# Binder design against a Polaribacter MORN repeat protein

Target, a MORN repeat protein from Polaribacter: MNFKIISPLLFLLFISFASQAQSKVYFDANWNVVTKEKAVYYRTIATEKSKKQWIIDYYISGKKAQEANYIKGKPDGKFLMYYDSGELKSIGFYEDGLREGVWKTYDKNGKIIKKGKYKNGEKVGVWKTFYKNL

Starting minibinder: EELDPNDPMIVFVYYRDKDGKKQRRKFKVPKKASDDYIDDEIKKKLPEAVDGEILLVITYDNPDYTPTDEDVEDFDFDF

Backbone model:
Amino acid sequence: MNFKIISPLLFLLFISFASQAQSKVYFDANWNVVTKEKAVYYRTIATEKSKKQWIIDYYISGKKAQEANYIKGKPDGKFLMYYDSGELKSIGFYEDGLREGVWKTYDKNGKIIKKGKYKNGEKVGVWKTFYKNL
Amino acid sequence: EELDPNDPMIVFVYYRDKDGKKQRRKFKVPKKASDDYIDDEIKKKLPEAVDGEILLVITYDNPDYTPTDEDVEDFDFDF
């Protein structure tokens, strides 16, 4: 008997490794594409392209950093951002890549620190900054 | 981007002075003024607010705006 059998586990590791190697893009603090060792965020890239996507970006720790709906590569719809400790930091909306509607930011205790409205990516109307934390 | 002093917005600063008294002051800034610009203007124009305790800053793109009771309800201001 002169045949060699490739382990099913090693074959599965090759498939998993190739799939994982194609699936992540890494970003620095300014959202520039960088190598993994310089990254603070990463995104898992879907193998199927879609015009409308719910995209989740992660801190290197594996916690959610932000998530948003994208249409044709632009944020469009709900947007959420998180502290690296996991608490909600920001919530708002985009329309055609621009901030739109009510936006709020929170401290790590869930207390609101800023609230206002955007129109076409610009602040409009009343904006409140809550300095006190009392 | 260049700030336009002829296109203002209004800033209201709600604070407690060093004697514990609640205060409200207002001033105009260019409409596109950054948060840092506004913070610097507060330090220049309202040093007593910095020496005390700033509670709330409200900005509005209409310089004739006056905040409503709903805008400040969390802070119990009586002006």
């Amino acid at each position: 008997m002169n045949f060699k059998i490739i382990s099913p586990l090693l074959f599965l590791l090759f498939i998993s490794f190739a799939s994982q190697a194609q699936s992540k893009v890494y970003f620095d603090a300014n959202w520039n594409v960088v190598t993994k060792e310089k990254a603070v965020y990463y995104r898992t890239i879907a193998t199927e392209k879609s015009k409308k996507q719910w995209i989740i970006d992660y801190y290197i720790s594996g916690k959610k950093a932000q998530e948003a709906n994208y249409i044709k590569g632009k944020p469009d719809g709900k947007f959420l951002m998180y502290y690296d400790s996991g608490e909600l930091k920001s919530i708002g909306f985009y329309e055609d890549g621009l901030r739109e509607g009510v936006w709020k930011t929170y401290d790590k205790n869930g207390k609101i620190i800023k609230k206002g409205k955007y129109k076409n990516g610009e602040k409009v109307g009343v904006w409140k900054t809550f300095y006190k934390n009392l | 981007e260049e700030l336009d002093p002829n296109d203002p917005m209004i800033v209201f600063v709600y604070y407690r002075d060093k004697d514990g008294k609640k205060q409200r002051r207002k001033f105009k800034v260019p409409k596109k003024a950054s948060d840092d610009y506004i913070d610097d203007e507060i330090k220049k124009k309202l040093p007593e607010a910095v020496d005390g305790e700033i509670l709330l800053v409200i900005t509005y793109d209409n310089p004739d705006y006056t905040p409503t009771d709903e805008d400040v309800e969390d802070f119990d201001f009586d002006f």

All structures and binding effects described here were computed, not measured.

## The third strand and its flanking residues

The first design changed the binder by I58Y/D61S. I58 had grazed target V126, W127 and K128, while D61 had rested on target V124 and hydrogen-bonded to the G125 backbone. Predicted binding was weaker. The complex could not be modelled reliably, leaving the cause unclear.

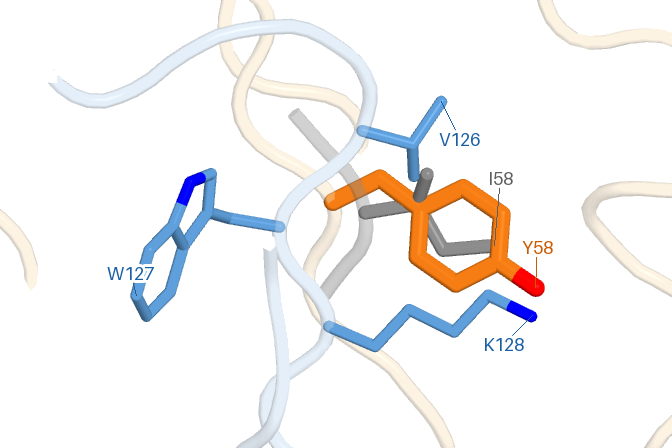
I58Y near target V126, W127 and K128, with the old side chain gray, the new one orange and target residues blue. Throughout, dashed lines are the polar contacts of just the one model drawn; the text counts only contacts that most of the models share.

I58V/Y60I/D61E altered the same positions plus strand residue Y60, which lay against target G125 and V126. It underperformed the starting design in silico. I60 hardly reached those residues and E61 lacked the bond to target G125, suggesting a looser hold at the strand's end.

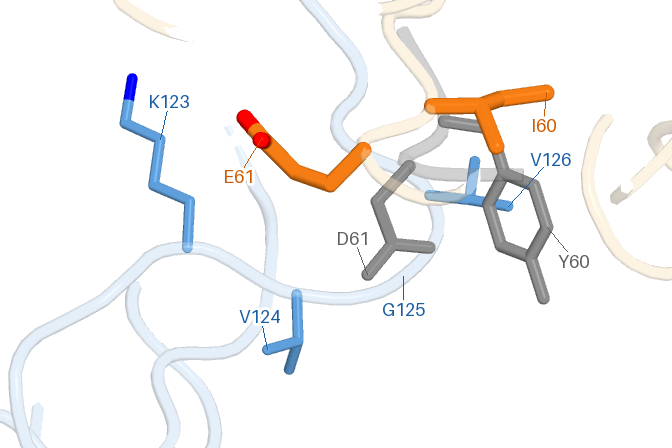
D61E and Y60I beside target K123 through V126.

D61N/D76G replaced two loop aspartates, one facing target V124 and G125, the other without a steady partner. Predicted binding was about the same, and the starting design was kept. N61 only brushed the target, so the contacts of D61 may have mattered little.

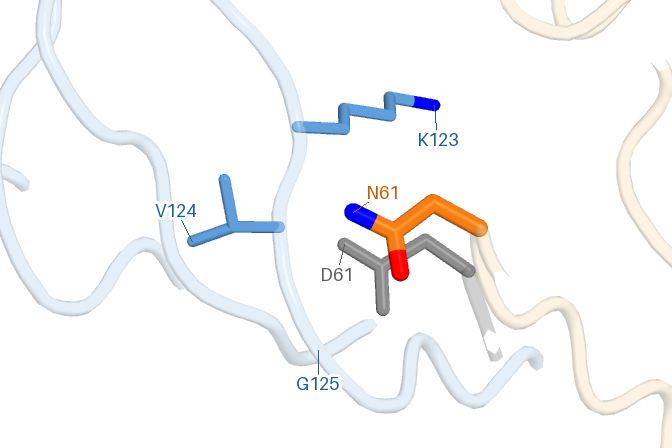
D61N beside target K123, V124 and G125.

In L55P/Y65H/D71E, the original residues had supplied a backbone hydrogen bond to target Y131, contact with V126 and a salt bridge to K128, respectively. The design came out far behind in the prediction, with no reliable binding position. Proline lacks a backbone NH and may have disrupted strand pairing, though its effect was not isolated.

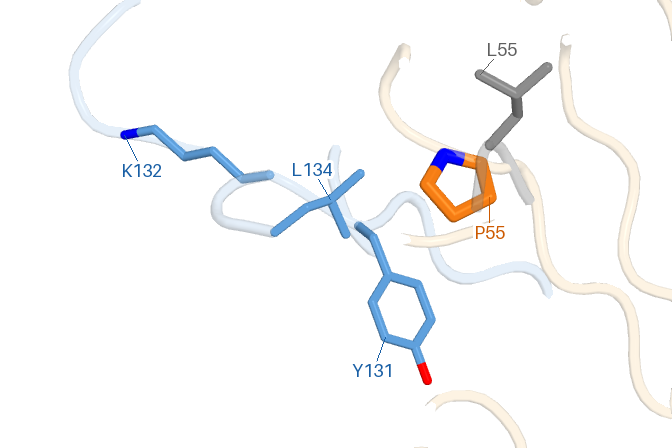
L55P near target Y131, K132 and L134.

D51E/E73K changed a second-helix residue and a loop residue, neither in lasting contact with the target. Predicted binding was stronger, and both changes were carried forward. The new residues had no steady partners either, so any effect was probably indirect. Binder D39 gained a salt bridge to target K132 and joined I42 against target L134, while binder I54 and V57 left target Y131.

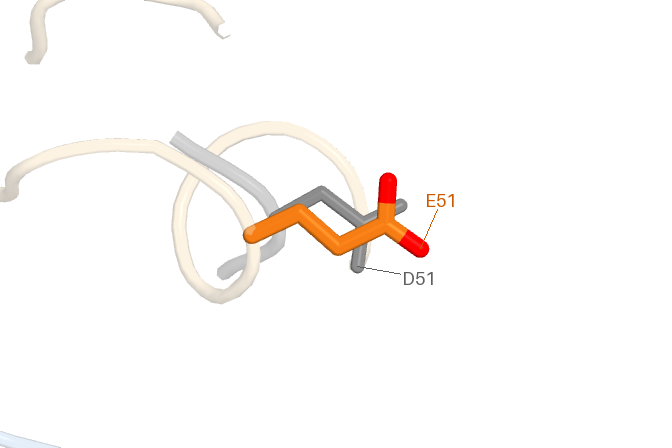
D51E, with no target residue close enough to draw.

## Along the target's K123 to K132 stretch

Y60L/D61Y/P63V covered the strand's end and the following loop. Y60 had touched target G125 and V126, D61 target V124, and P63 nothing consistently. This design outperformed the best design so far in silico and became the new base. L60 kept target V126, V63 reached target G125, and Y61 spread over target K123, V124 and W127 while pairing its backbone with G125. An aromatic ring plausibly suits that surface of valine, tryptophan and lysine carbons, but the three changes share the credit.

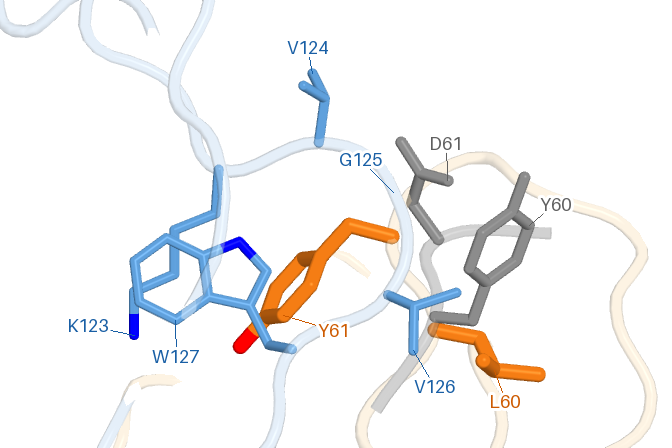
D61Y and Y60L beside target K123 through W127.

I58V/Y61F trimmed I58, at the fringe of target V126 to K128, and removed the hydroxyl from the ring lying on target K123, V124 and W127. The result was expected to be a weaker binder. Contacts stayed the same and did not explain the drop.

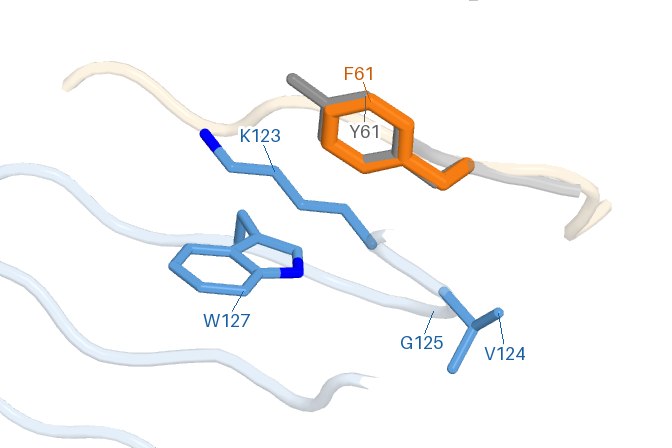
Y61F beside target K123, V124, G125 and W127.

Next came V57W/F75M. V57 had paired with the backbone of target T129 and touched K132, while loop residue F75 had covered target F130 and Y131. The design came out behind in the prediction. W57 kept the pairing and met target Y131, but M75 had no steady contact, and the binder shifted, losing salt bridges to target K123 and K132. Either added bulk or the missing F75 ring could be responsible.

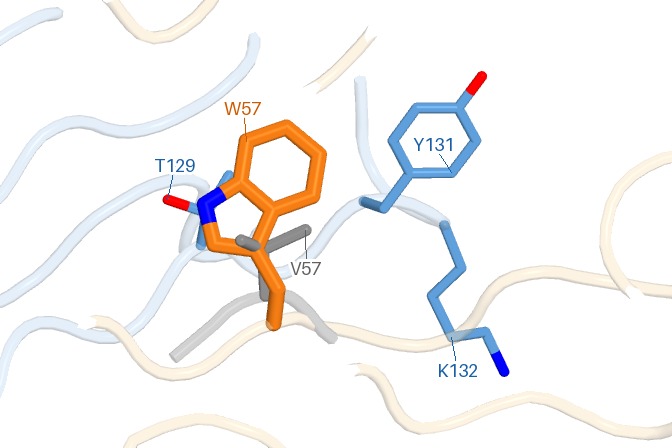
V57W near target T129, Y131 and K132.

V50E/L55D/I58Y replaced a helix contact with target L134, a strand residue resting on target Y131, and the peripheral I58. Predicted binding was much weaker. D55 kept its backbone bond and Y58 met target V126 and K128, but E50 lost target L134, and binder D39 lost both K132 and L134. Acids probably suit these nonpolar contacts poorly.

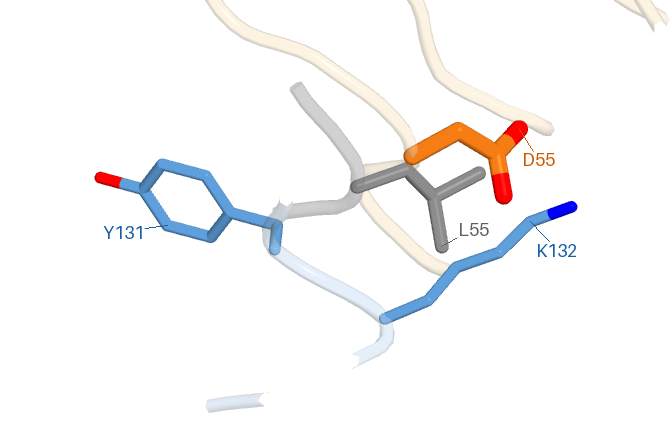
L55D beside target Y131 and K132.

Y61W/D71E enlarged the ring on target K123, V124 and W127 and lengthened the acid paired with target K128. It underperformed by a wide margin in silico. W61 retained the tyrosine's contacts, whereas E71 lost the salt bridge. That bridge may need aspartate's shorter reach, although a cost from tryptophan could not be excluded.

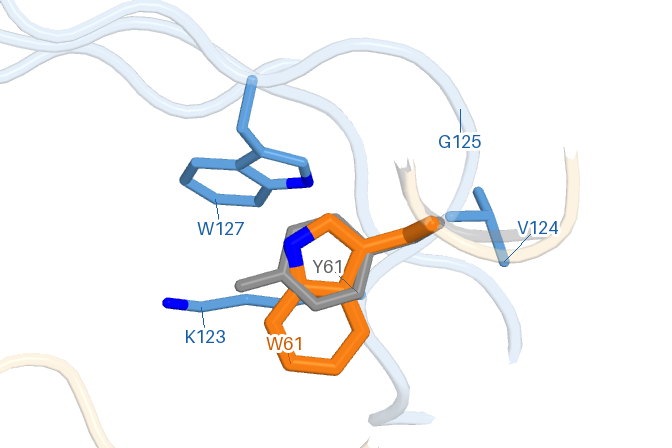
Y61W beside target K123, V124, G125 and W127.

## The helices and the middle of the strand

In D39Q/L56Q/Y65I, first-helix D39 had engaged target K132 and L134, L56 had lain on target K128 and F130, and Y65 on target V126. A much weaker binder was predicted. Q39 met target Y131 instead, Q56 kept its neighbours, I65 only skimmed target V126, and backbone bonds to target Y131 and K132 disappeared. Losing the D39 charge may have helped loosen the target's tail.

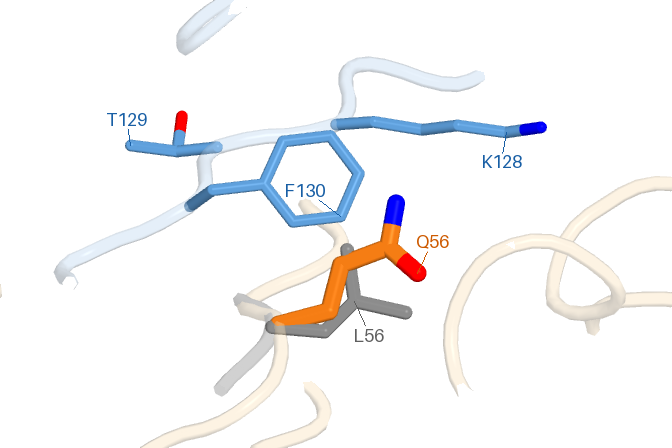
L56Q near target K128, T129 and F130.

D39M/Y61L/Y65W exchanged the acid at target K132 and the tyrosines along target K123 to W127. Predicted binding weakened. W65 still touched target V126, but L61 lost target K123, M39 formed no salt bridge, and the first helix left target L134. Losses at both ends of the site probably added up.

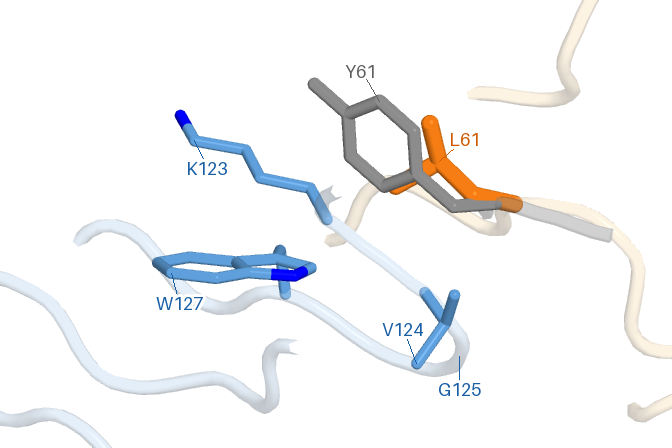
Y61L beside target K123, V124, G125 and W127.

L56D/Y61H/Y65I changed the same tyrosines and the leucine on target K128 and F130. It fell far behind in the prediction. The binder shifted, and although H61 kept the tyrosine's partners, D56 lost target F130 and I65 lost target V126. Reduced nonpolar coverage was a likely cause.

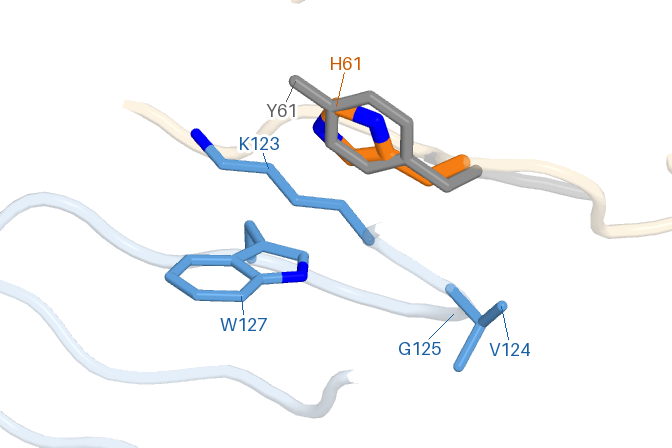
Y61H beside target K123, V124, G125 and W127.

V50D/L55F altered the side chains resting on target L134 and Y131, respectively. The design underperformed in silico. D50 had no lasting contact, F55 kept only its backbone bond, and binder D39 traded target K132 and L134 for Y131. As with glutamate, an acid at position 50 seemed a poor neighbour for the target's leucine.

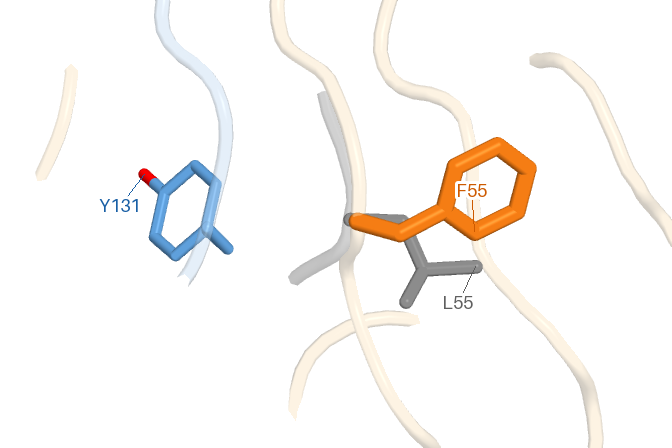
L55F beside target Y131.

V57S/I58Q/L60W changed strand residues that had touched target K132, skimmed V126 to K128, and leaned on V126, respectively. Predicted binding was far weaker. S57 hydrogen-bonded to target Y131 and both Q58 and W60 met target V126, but the binder moved and its D39 lost target K132 and L134. The new contacts apparently did not make up for that rearrangement.

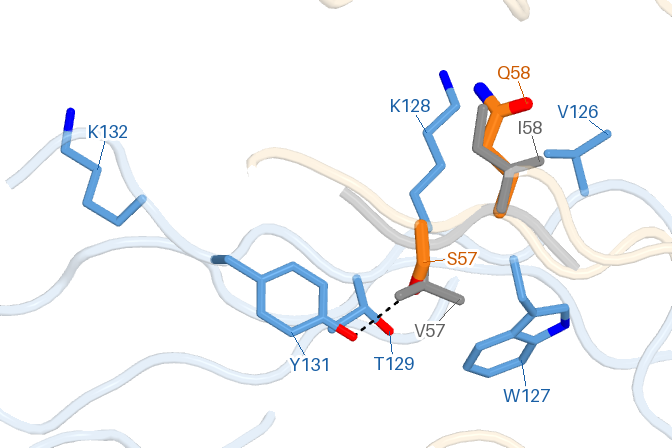
V57S and I58Q near target V126 through T129, Y131 and K132.

## The loops beyond the strand

L56R/Y65T/F75K replaced side chains that together covered target V126, K128, F130 and Y131. It was expected to be a much weaker binder. R56 made only glancing contact and T65 and K75 no steady contact, although binder D74 gained salt bridges to target K115 and K128. Positive charges likely fit badly on an aromatic patch flanked by lysines.

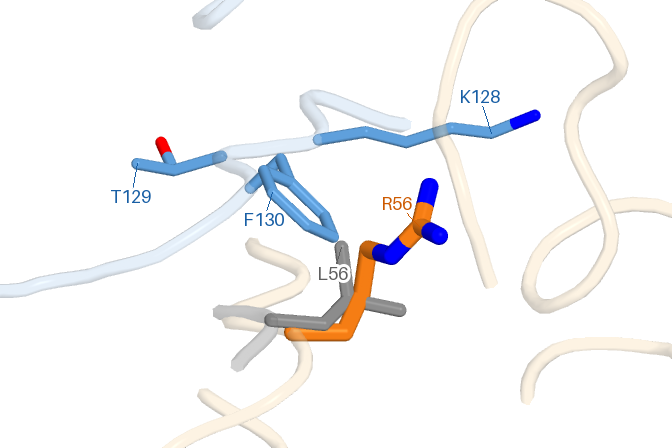
L56R near target K128, T129 and F130.

In N6D/L60F/V63D, N6 had lacked a regular partner, L60 had touched target V126, and V63 target G125. The design came out behind in the prediction. F60 reached both target residues, but D63 disengaged, and binder I54 lost its backbone bond to target K132. A charge at position 63 may prefer water to the target's glycine.

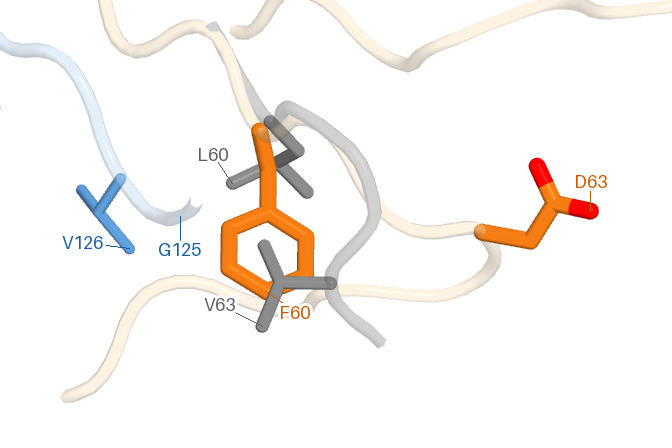
L60F and V63D beside target G125 and V126.

I42M/Y61R/F75A changed a helix contact with target L134 and the rings on the target's W127 and F130 patches. Predicted binding was much weaker. M42 lost target L134, A75 kept only target F130, and R61 lost target W127 while sitting near the like-charged K123. Repulsion, reduced packing and loss of the binder's D39 salt bridge may all have contributed.

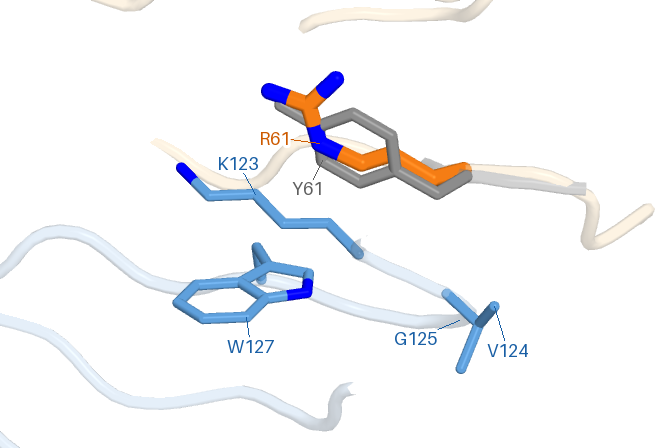
Y61R beside target K123, V124, G125 and W127.

## The whole interface

The best design overall carried D51E/Y60L/D61Y/P63V/E73K. Its interface was modelled with confidence, and its predicted binding was far stronger than that of the starting design.

Final sequence: EELDPNDPMIVFVYYRDKDGKKQRRKFKVPKKASDDYIDDEIKKKLPEAVEGEILLVITLYNVDYTPTDEDVKDFDFDF

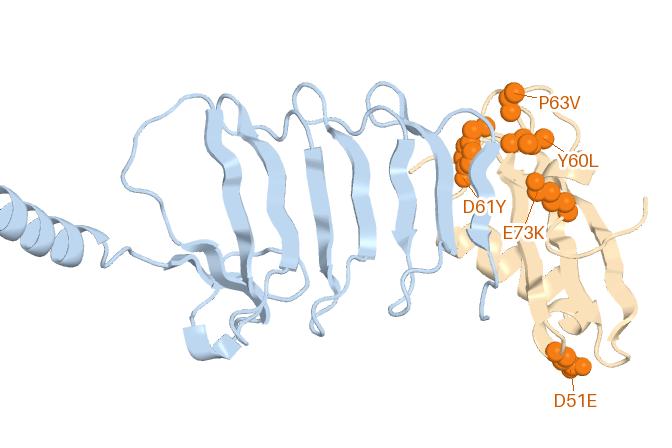
The final complex, with the target pale blue, the binder pale orange and side chains that differ from the start as orange spheres.

The predictions favored a binder that paired with the target's strand and adjoining loops, through backbone bonds from binder I54, L55, V57, T59 and Y61 to target K132, Y131, T129, W127 and G125, respectively. Around that pairing they favored nonpolar or aromatic side chains: tyrosine at 61 over target K123, V124 and W127, L60 and Y65 on target V126, V63 on target G125, L56 and F75 on target F130, and I42 and V50 around target L134. Aspartates met the target's lysines, with D35 at K114 and K123, D39 at K132, and D71 at K128.

The predictions disfavored designs with proline in the pairing strand, charges at binder positions 50, 55, 56, 63 or 75, arginine at 61, a neutral residue at 39, glutamate at 71, or no ring at 65 or 75. Because every change came with others, these preferences are inferred from combinations.